The target was PtsN from Sebaldella, a PTS IIA-like nitrogen-regulatory protein. Its site combined a helical face, running from A108 to L123, with strand residues such as I64, H66 and K68, a neighboring R50, and loops around V58 and G106.

Target sequence: MSTGLLKKENIILDMDTEKKDEVIVSLAGKLQKEGIVTNFDGFLKDIYAREEMDNTAVGFGVAIPHGKSEWIKDARLAFARLTKEINWGDEDEYVKYVFLIAVPAGEASKHIEVLAGLSQKILDEKFREKLDTASLEEVLEMING

The starting design was a 63-residue minibinder that met this site with two helices and the loop between them.

Starting sequence: MSEEAREELEEGLEAIEELRNKVMKNEKFRKPGRKFVQILMDLLEDEIEEFEAEEAAEAEEEQ

In silico complex, binder last:
Amino acid sequence: MSTGLLKKENIILDMDTEKKDEVIVSLAGKLQKEGIVTNFDGFLKDIYAREEMDNTAVGFGVAIPHGKSEWIKDARLAFARLTKEINWGDEDEYVKYVFLIAVPAGEASKHIEVLAGLSQKILDEKFREKLDTASLEEVLEMING
Amino acid sequence: MSEEAREELEEGLEAIEELRNKVMKNEKFRKPGRKFVQILMDLLEDEIEEFEAEEAAEAEEEQ
């Protein structure tokens, strides 16, 4: 049972794509299907406005695209593990794990402690090694726990 | 900005500072860790600006 920011329906395991846009759009689509997005195009615009300023590849095969948006009702994460590393922007910025972060505008402060905690987990090599083979239930526990 | 929102912002900033301190202690985390810190600060940007504007206005009224 999970009450954290990541829900089972917002996880995509072993996504086979070479396109950054497909990953972002698919994850945002999961959040829309869950019902927390009130304007999909508006939400995507907010995500891309941020991504275009400085892409969100953080290293270690991880990217964290995000949208602070008036079109988000509740804070959420969506997660994708890709079948292979793909280019996220600049040369040598390859990504295999993508965490989409959605926060309602003006409410980011409510979730920063959880997101900082997630950041610390991602910096841990053993956490990243487990992500490579984790089942859907394991991903849920690792990210929400 | 409400008192609850101010407290949440302060707690969020403390959490980011704690992350920053941990990142600085391990050189192999320094670049990815700084990017995490920057992204979290970016998320708070509007709330920080609102807080700072309210403090400036309150300081002028108290003078």

Every structure and outcome here was computed by prediction, and none was measured in an experiment. Each variant was compared with the baseline, the best design up to that point. Mutations always refer to the binder.

The first variant carried E45I, at a helix 2 glutamate that only grazed the target's K68. It ranked level with the baseline and was not kept. Isoleucine was just as distant from K68, suggesting that this position contributed little with either side chain.

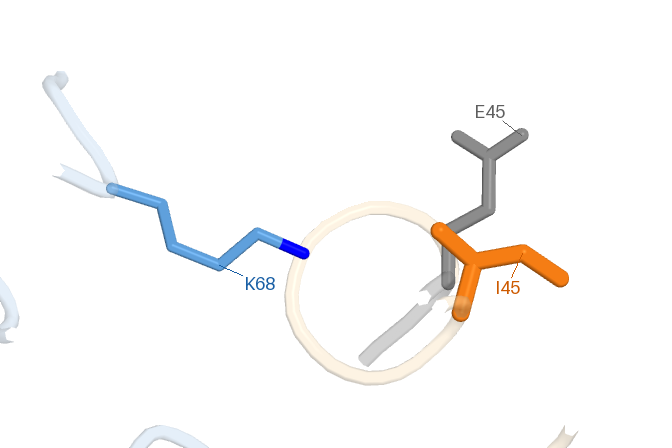
E45I beside the target's K68, with the old side chain in gray, the new one in orange and target residues in blue. Only one of the repeated predictions is pictured each time, with dashes for its possible hydrogen bonds; the text follows the consensus of the predictions, so the two can differ.

L43Q changed a helix 2 leucine that packed against the target's H66 and I112 and made a backbone hydrogen bond to K68. The mutation was predicted to diminish binding sharply, and the binder could no longer be placed reliably. Glutamine is close to leucine in size, but its amide needs hydrogen-bond partners, which this partly nonpolar spot probably could not supply.

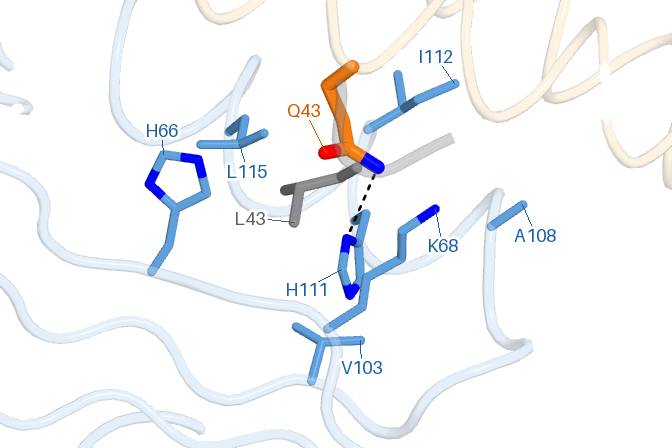
L43Q among target residues including H66, K68 and I112.

L43N put a shorter amide in place of the same leucine, between the target's H66 and I112. This variant scored far below the baseline, again without a dependable binding geometry. With polar side chains of both lengths faring poorly, the likely requirement at position 43 was nonpolar packing.

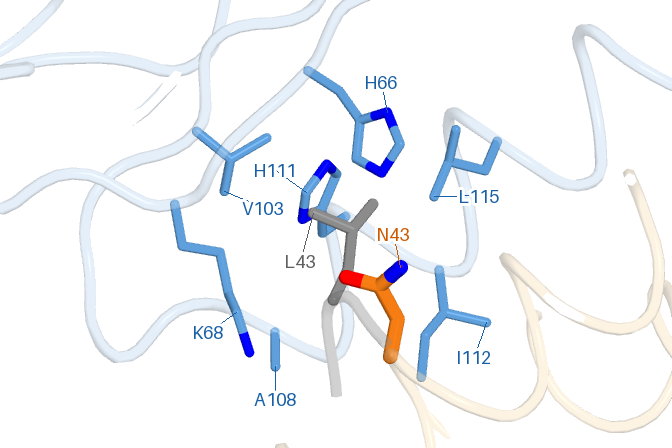
L43N with the surrounding target residues, including H66, I112 and L115.

The next variant paired L19W with E47H. In helix 1, L19 rested on the target's Q120, while E47 in helix 2 hydrogen-bonded to the backbone of target A108 and S109 and to the S109 side chain. The modelled interaction got much weaker. Tryptophan reached the target's A116, S119 and L123, but histidine contacted only G106, and the binder's K22 lost its bond to Q120. A carboxylate suits the exposed backbone NH groups at the start of a helix, so losing it may have been costly, although the tryptophan could also have been responsible.

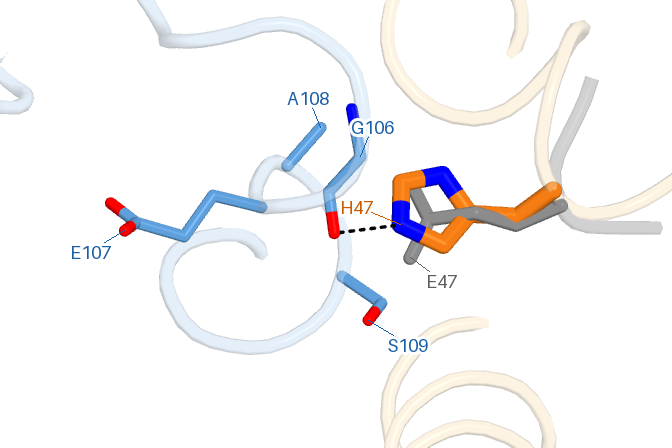
E47H beside the target's G106, E107, A108 and S109.

K28A and L40V were made together. The loop residue K28 hardly reached the target's F60, whereas L40 in helix 2 sat against target I112, L115 and A116. The pair ranked far lower, and the prediction settled on no trustworthy arrangement. Valine may have been too short to fill the leucine's space, but its effect was not separated from that of K28A.

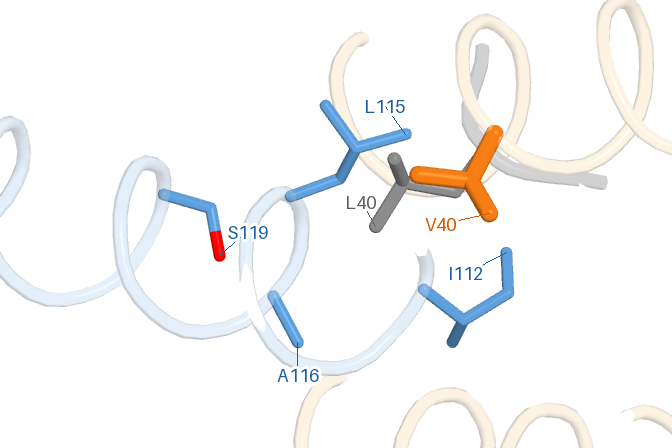
L40V facing the target's I112, L115, A116 and S119.

L44V shortened another helix 2 leucine, which lay on the target's A108, S109 and I112. Predicted binding was essentially unchanged, and the baseline stood. Valine kept the same partners, so a smaller nonpolar side chain apparently sufficed here.

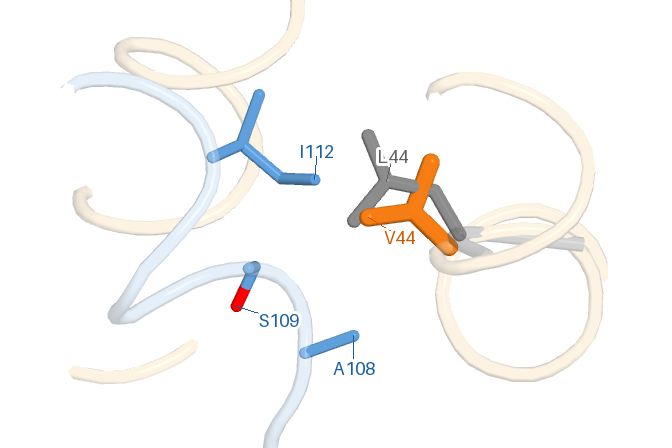
L44V against the target's A108, S109 and I112.

L9V altered a helix 1 residue that skimmed the target's S109, and the accompanying E47D shortened the glutamate bonded to target A108 and S109. Together they scored far below the baseline. V9 stayed peripheral, D47 lost the hydrogen bonds, and the salt bridge from binder D42 to target R50 disappeared. Since aspartate retains the charge, reach was the likely problem, though L9V may have contributed.

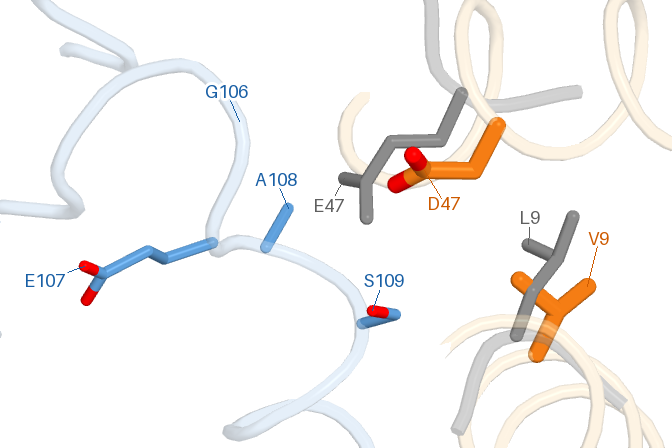
E47D and L9V near the target's G106, E107, A108 and S109.

Another variant combined L40I, at the leucine touching target I112, L115 and A116, with E45D, at the glutamate on the fringe of target K68. It was predicted to diminish binding greatly. D45 gained a salt bridge to K68, but I40 no longer reached L115, and the binder's L43 came away from I112. Isoleucine, like valine, branches close to the backbone, and that shape may fit position 40 poorly. Neither replacement was tested alone.

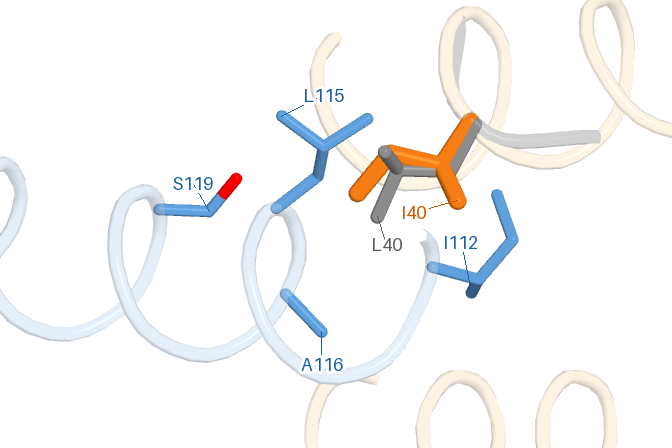
L40I with the target's I112, L115, A116 and S119.

E11K reversed a negative charge in helix 1 that lay near the target's E113, and G33W added bulk to a helix 2 glycine just within reach of target L123. The modelled interaction became far weaker. K11 formed no salt bridge, W33 found no consistent partner, and the binder's L43 lost its backbone bond to K68. These contacts did not readily explain so large a drop.

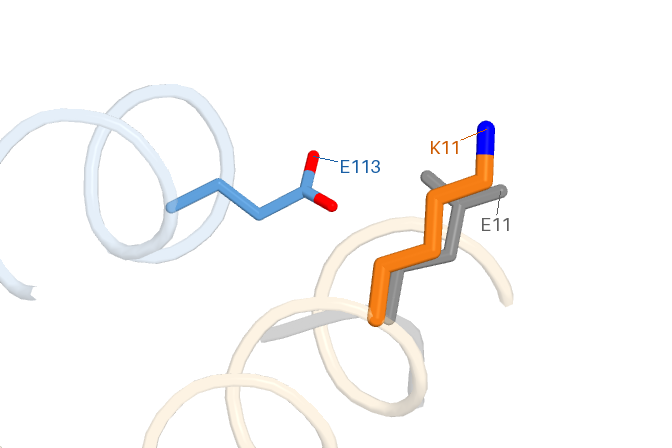
E11K near the target's E113.

G12A added a methyl group to a helix 1 glycine that only brushed the target's I112. The mutation was predicted to boost binding, and it entered the baseline. Alanine packed against target S109 and I112, probably filling a small gap. It also favors a helix more than glycine does, which may have steadied the binder.

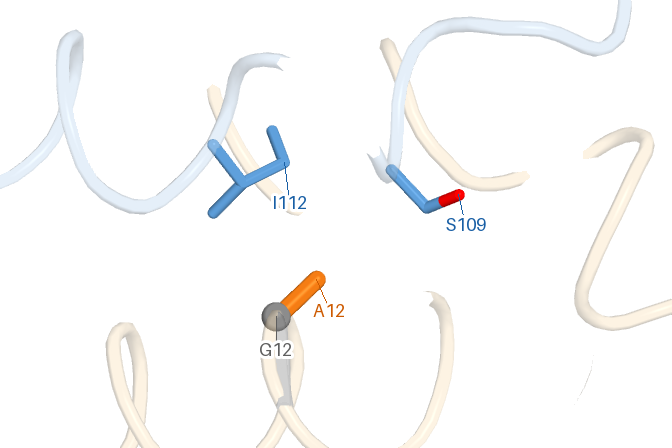
G12A beside the target's S109 and I112.

On this background came E18R and F36I. E18 in helix 1 had no lasting target contact, while F36 in helix 2 lay among the target's V58, I64, S119, I122 and L123. The variant ranked higher, and both mutations were carried forward. R18 formed a salt bridge with target E113, I36 retained V58, S119 and L123, and the binder's L43 now reached I101. Either the charge pairing or closer seating around a smaller side chain could have helped.

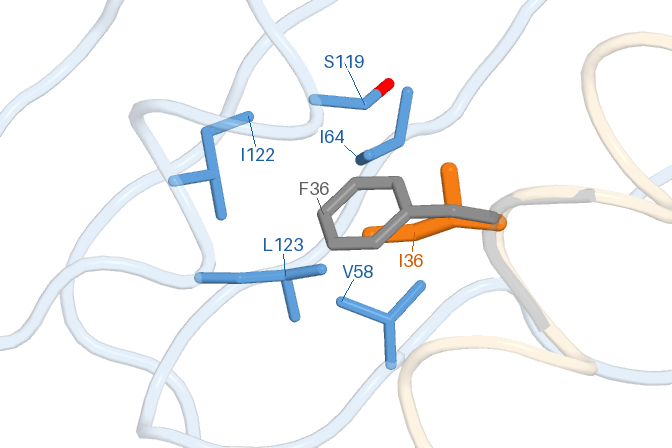
F36I among the target's V58, I64, S119, I122 and L123.

K28D reversed the charge of the loop lysine at the edge of target F60, while I36L reshaped the residue on target V58, S119 and L123. The variant scored about the same as the baseline and was set aside. D28 remained marginal, and L36 added a contact with target I64. Position 36 seemed to accept either aliphatic shape.

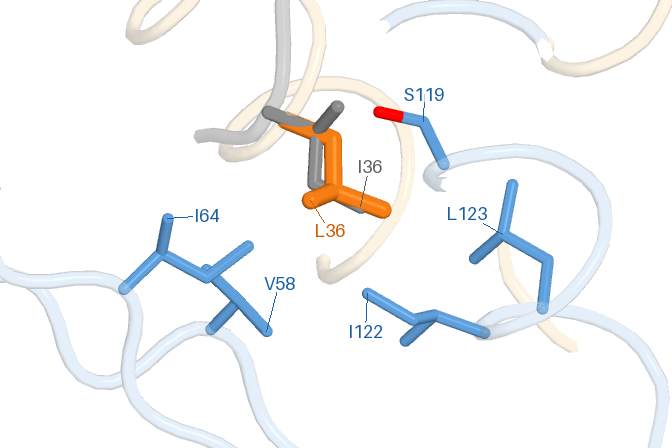
I36L with the target's V58, I64, S119, I122 and L123.

A15V enlarged a helix 1 alanine resting on the target's E113. The modelled interaction held steady, so alanine stayed. Valine touched target I112 instead, and the salt bridge between binder R18 and E113 vanished. Either the changes offset each other or that bridge was worth little.

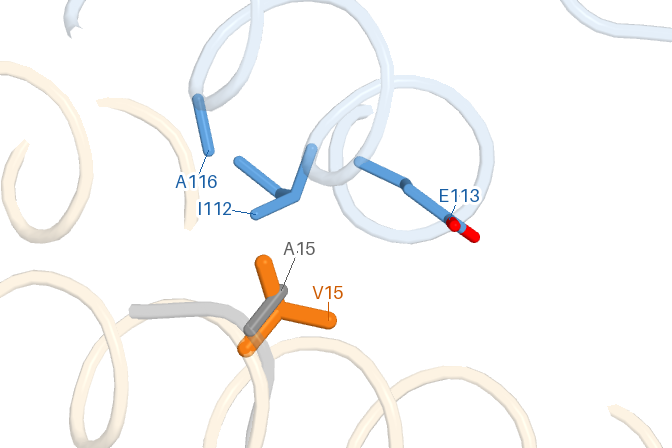
A15V near the target's I112, E113 and A116.

K35A truncated a helix 2 lysine that, in this baseline, formed a salt bridge with the target's D54, hydrogen-bonded to the backbone of N55 and A57, and packed on V58. The ranking hardly moved, and the mutation was not adopted. Alanine kept only the V58 contact. The lysine's polar bonds may have offered little advantage over contact with water.

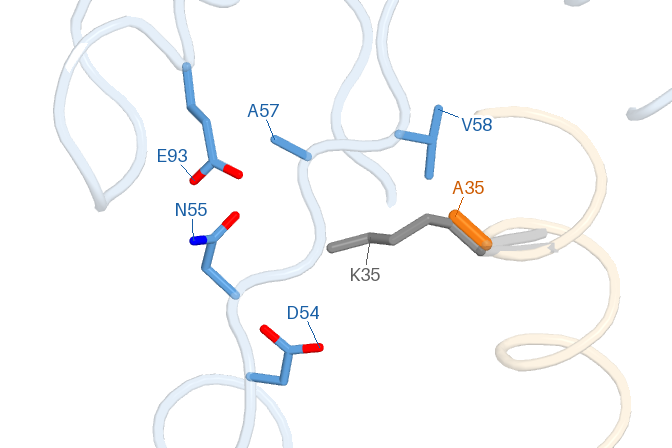
K35A beside the target's D54, N55, A57 and V58.

L44I was then paired with D46S, changing the leucine on target A108, S109 and I112 and a helix 2 aspartate against target K68. Predicted binding stayed about where it was, and neither mutation was retained. I44 preserved the leucine's contacts, while S46 lay only loosely by target K68 and G106. A negative charge at position 46 appeared dispensable in this combination.

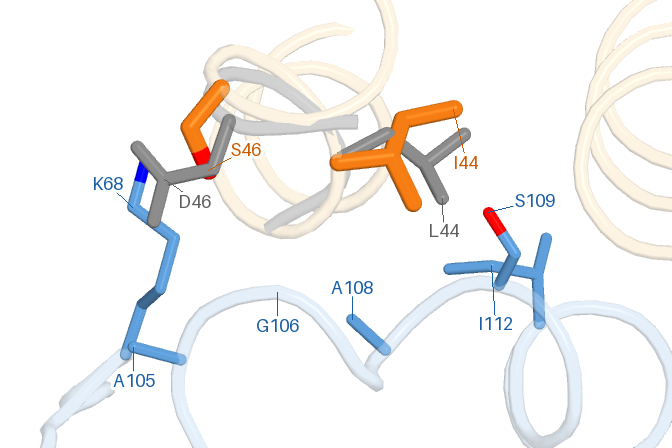
L44I and D46S with target residues including K68, G106, S109 and I112.

The following variant joined F29I, at a loop phenylalanine touching the target's F60 and L123, with L44I, at the leucine on target A108, S109 and I112. It scored above the baseline and replaced it. Both isoleucines kept their predecessors' partners, while the binder's I36 gained target I64 and lost S119. The earlier neutral results at position 44 hinted at a role for F29I, but it was never tested alone, and the contacts gave no clear explanation.

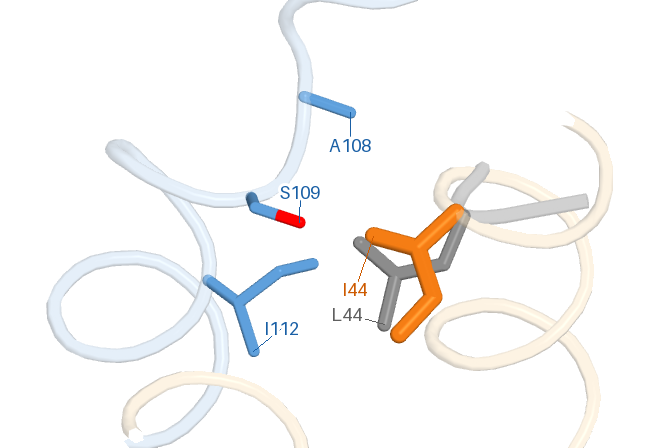
L44I against the target's A108, S109 and I112.

I29L changed the loop residue on target F60 and L123 again, and D42E lengthened a helix 2 aspartate that made a salt bridge to target R50 and a backbone bond to K68. The variant ranked alongside the baseline and was not kept. Both new residues preserved those interactions, suggesting some latitude in shape when the chemistry was conserved.

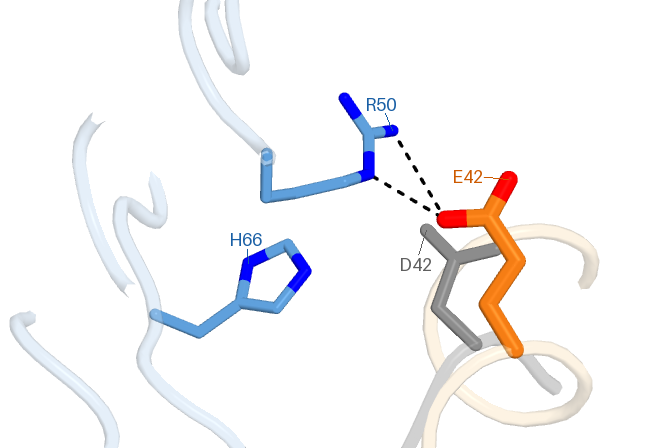
D42E near the target's R50 and H66.

The best design overall carried G12A, E18R, F29I, F36I and L44I. It ranked far higher than the starting design, and its interface was predicted with confidence.

Final sequence: MSEEAREELEEALEAIERLRNKVMKNEKIRKPGRKIVQILMDLIEDEIEEFEAEEAAEAEEEQ

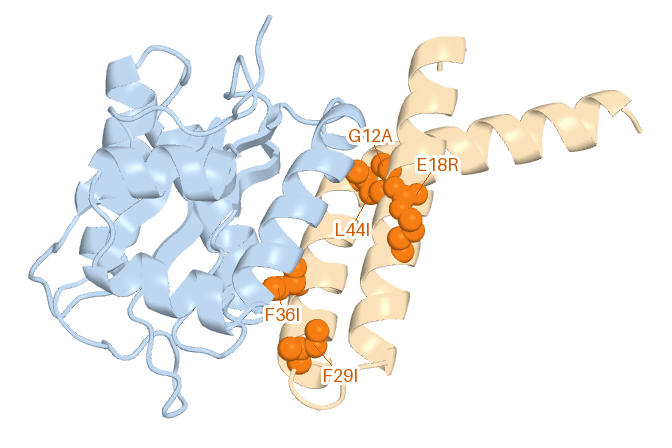
The final complex, with the target in pale blue, the binder in pale orange and side chains that differ from the start as orange spheres.

The predictions favored a nonpolar core on binder helix 2, with L43 against the target's H66, I101 and I112, and L40 against I112, L115 and A116. Around it they favored alanine over glycine at binder position 12, facing target S109 and I112, and medium-sized aliphatic residues at positions 29 and 36, covering target F60, V58, I64 and L123. Position 44 accepted leucine, isoleucine or valine.

Among polar contacts, the predictions favored a glutamate at binder position 47, long enough to bond to the backbone of target A108 and S109. An acidic residue at position 42 paired with target R50, and either length served. Other salt bridges were less persuasive: those from binder K35 and R18 could be lost without a net penalty, and the latter was absent from the final model.

The clearest thing to avoid was a polar amide at binder position 43. Valine or isoleucine at position 40, histidine or aspartate at position 47, and the E11K and G33W pair also came with large predicted losses, although each of these mutations was tested only with a partner.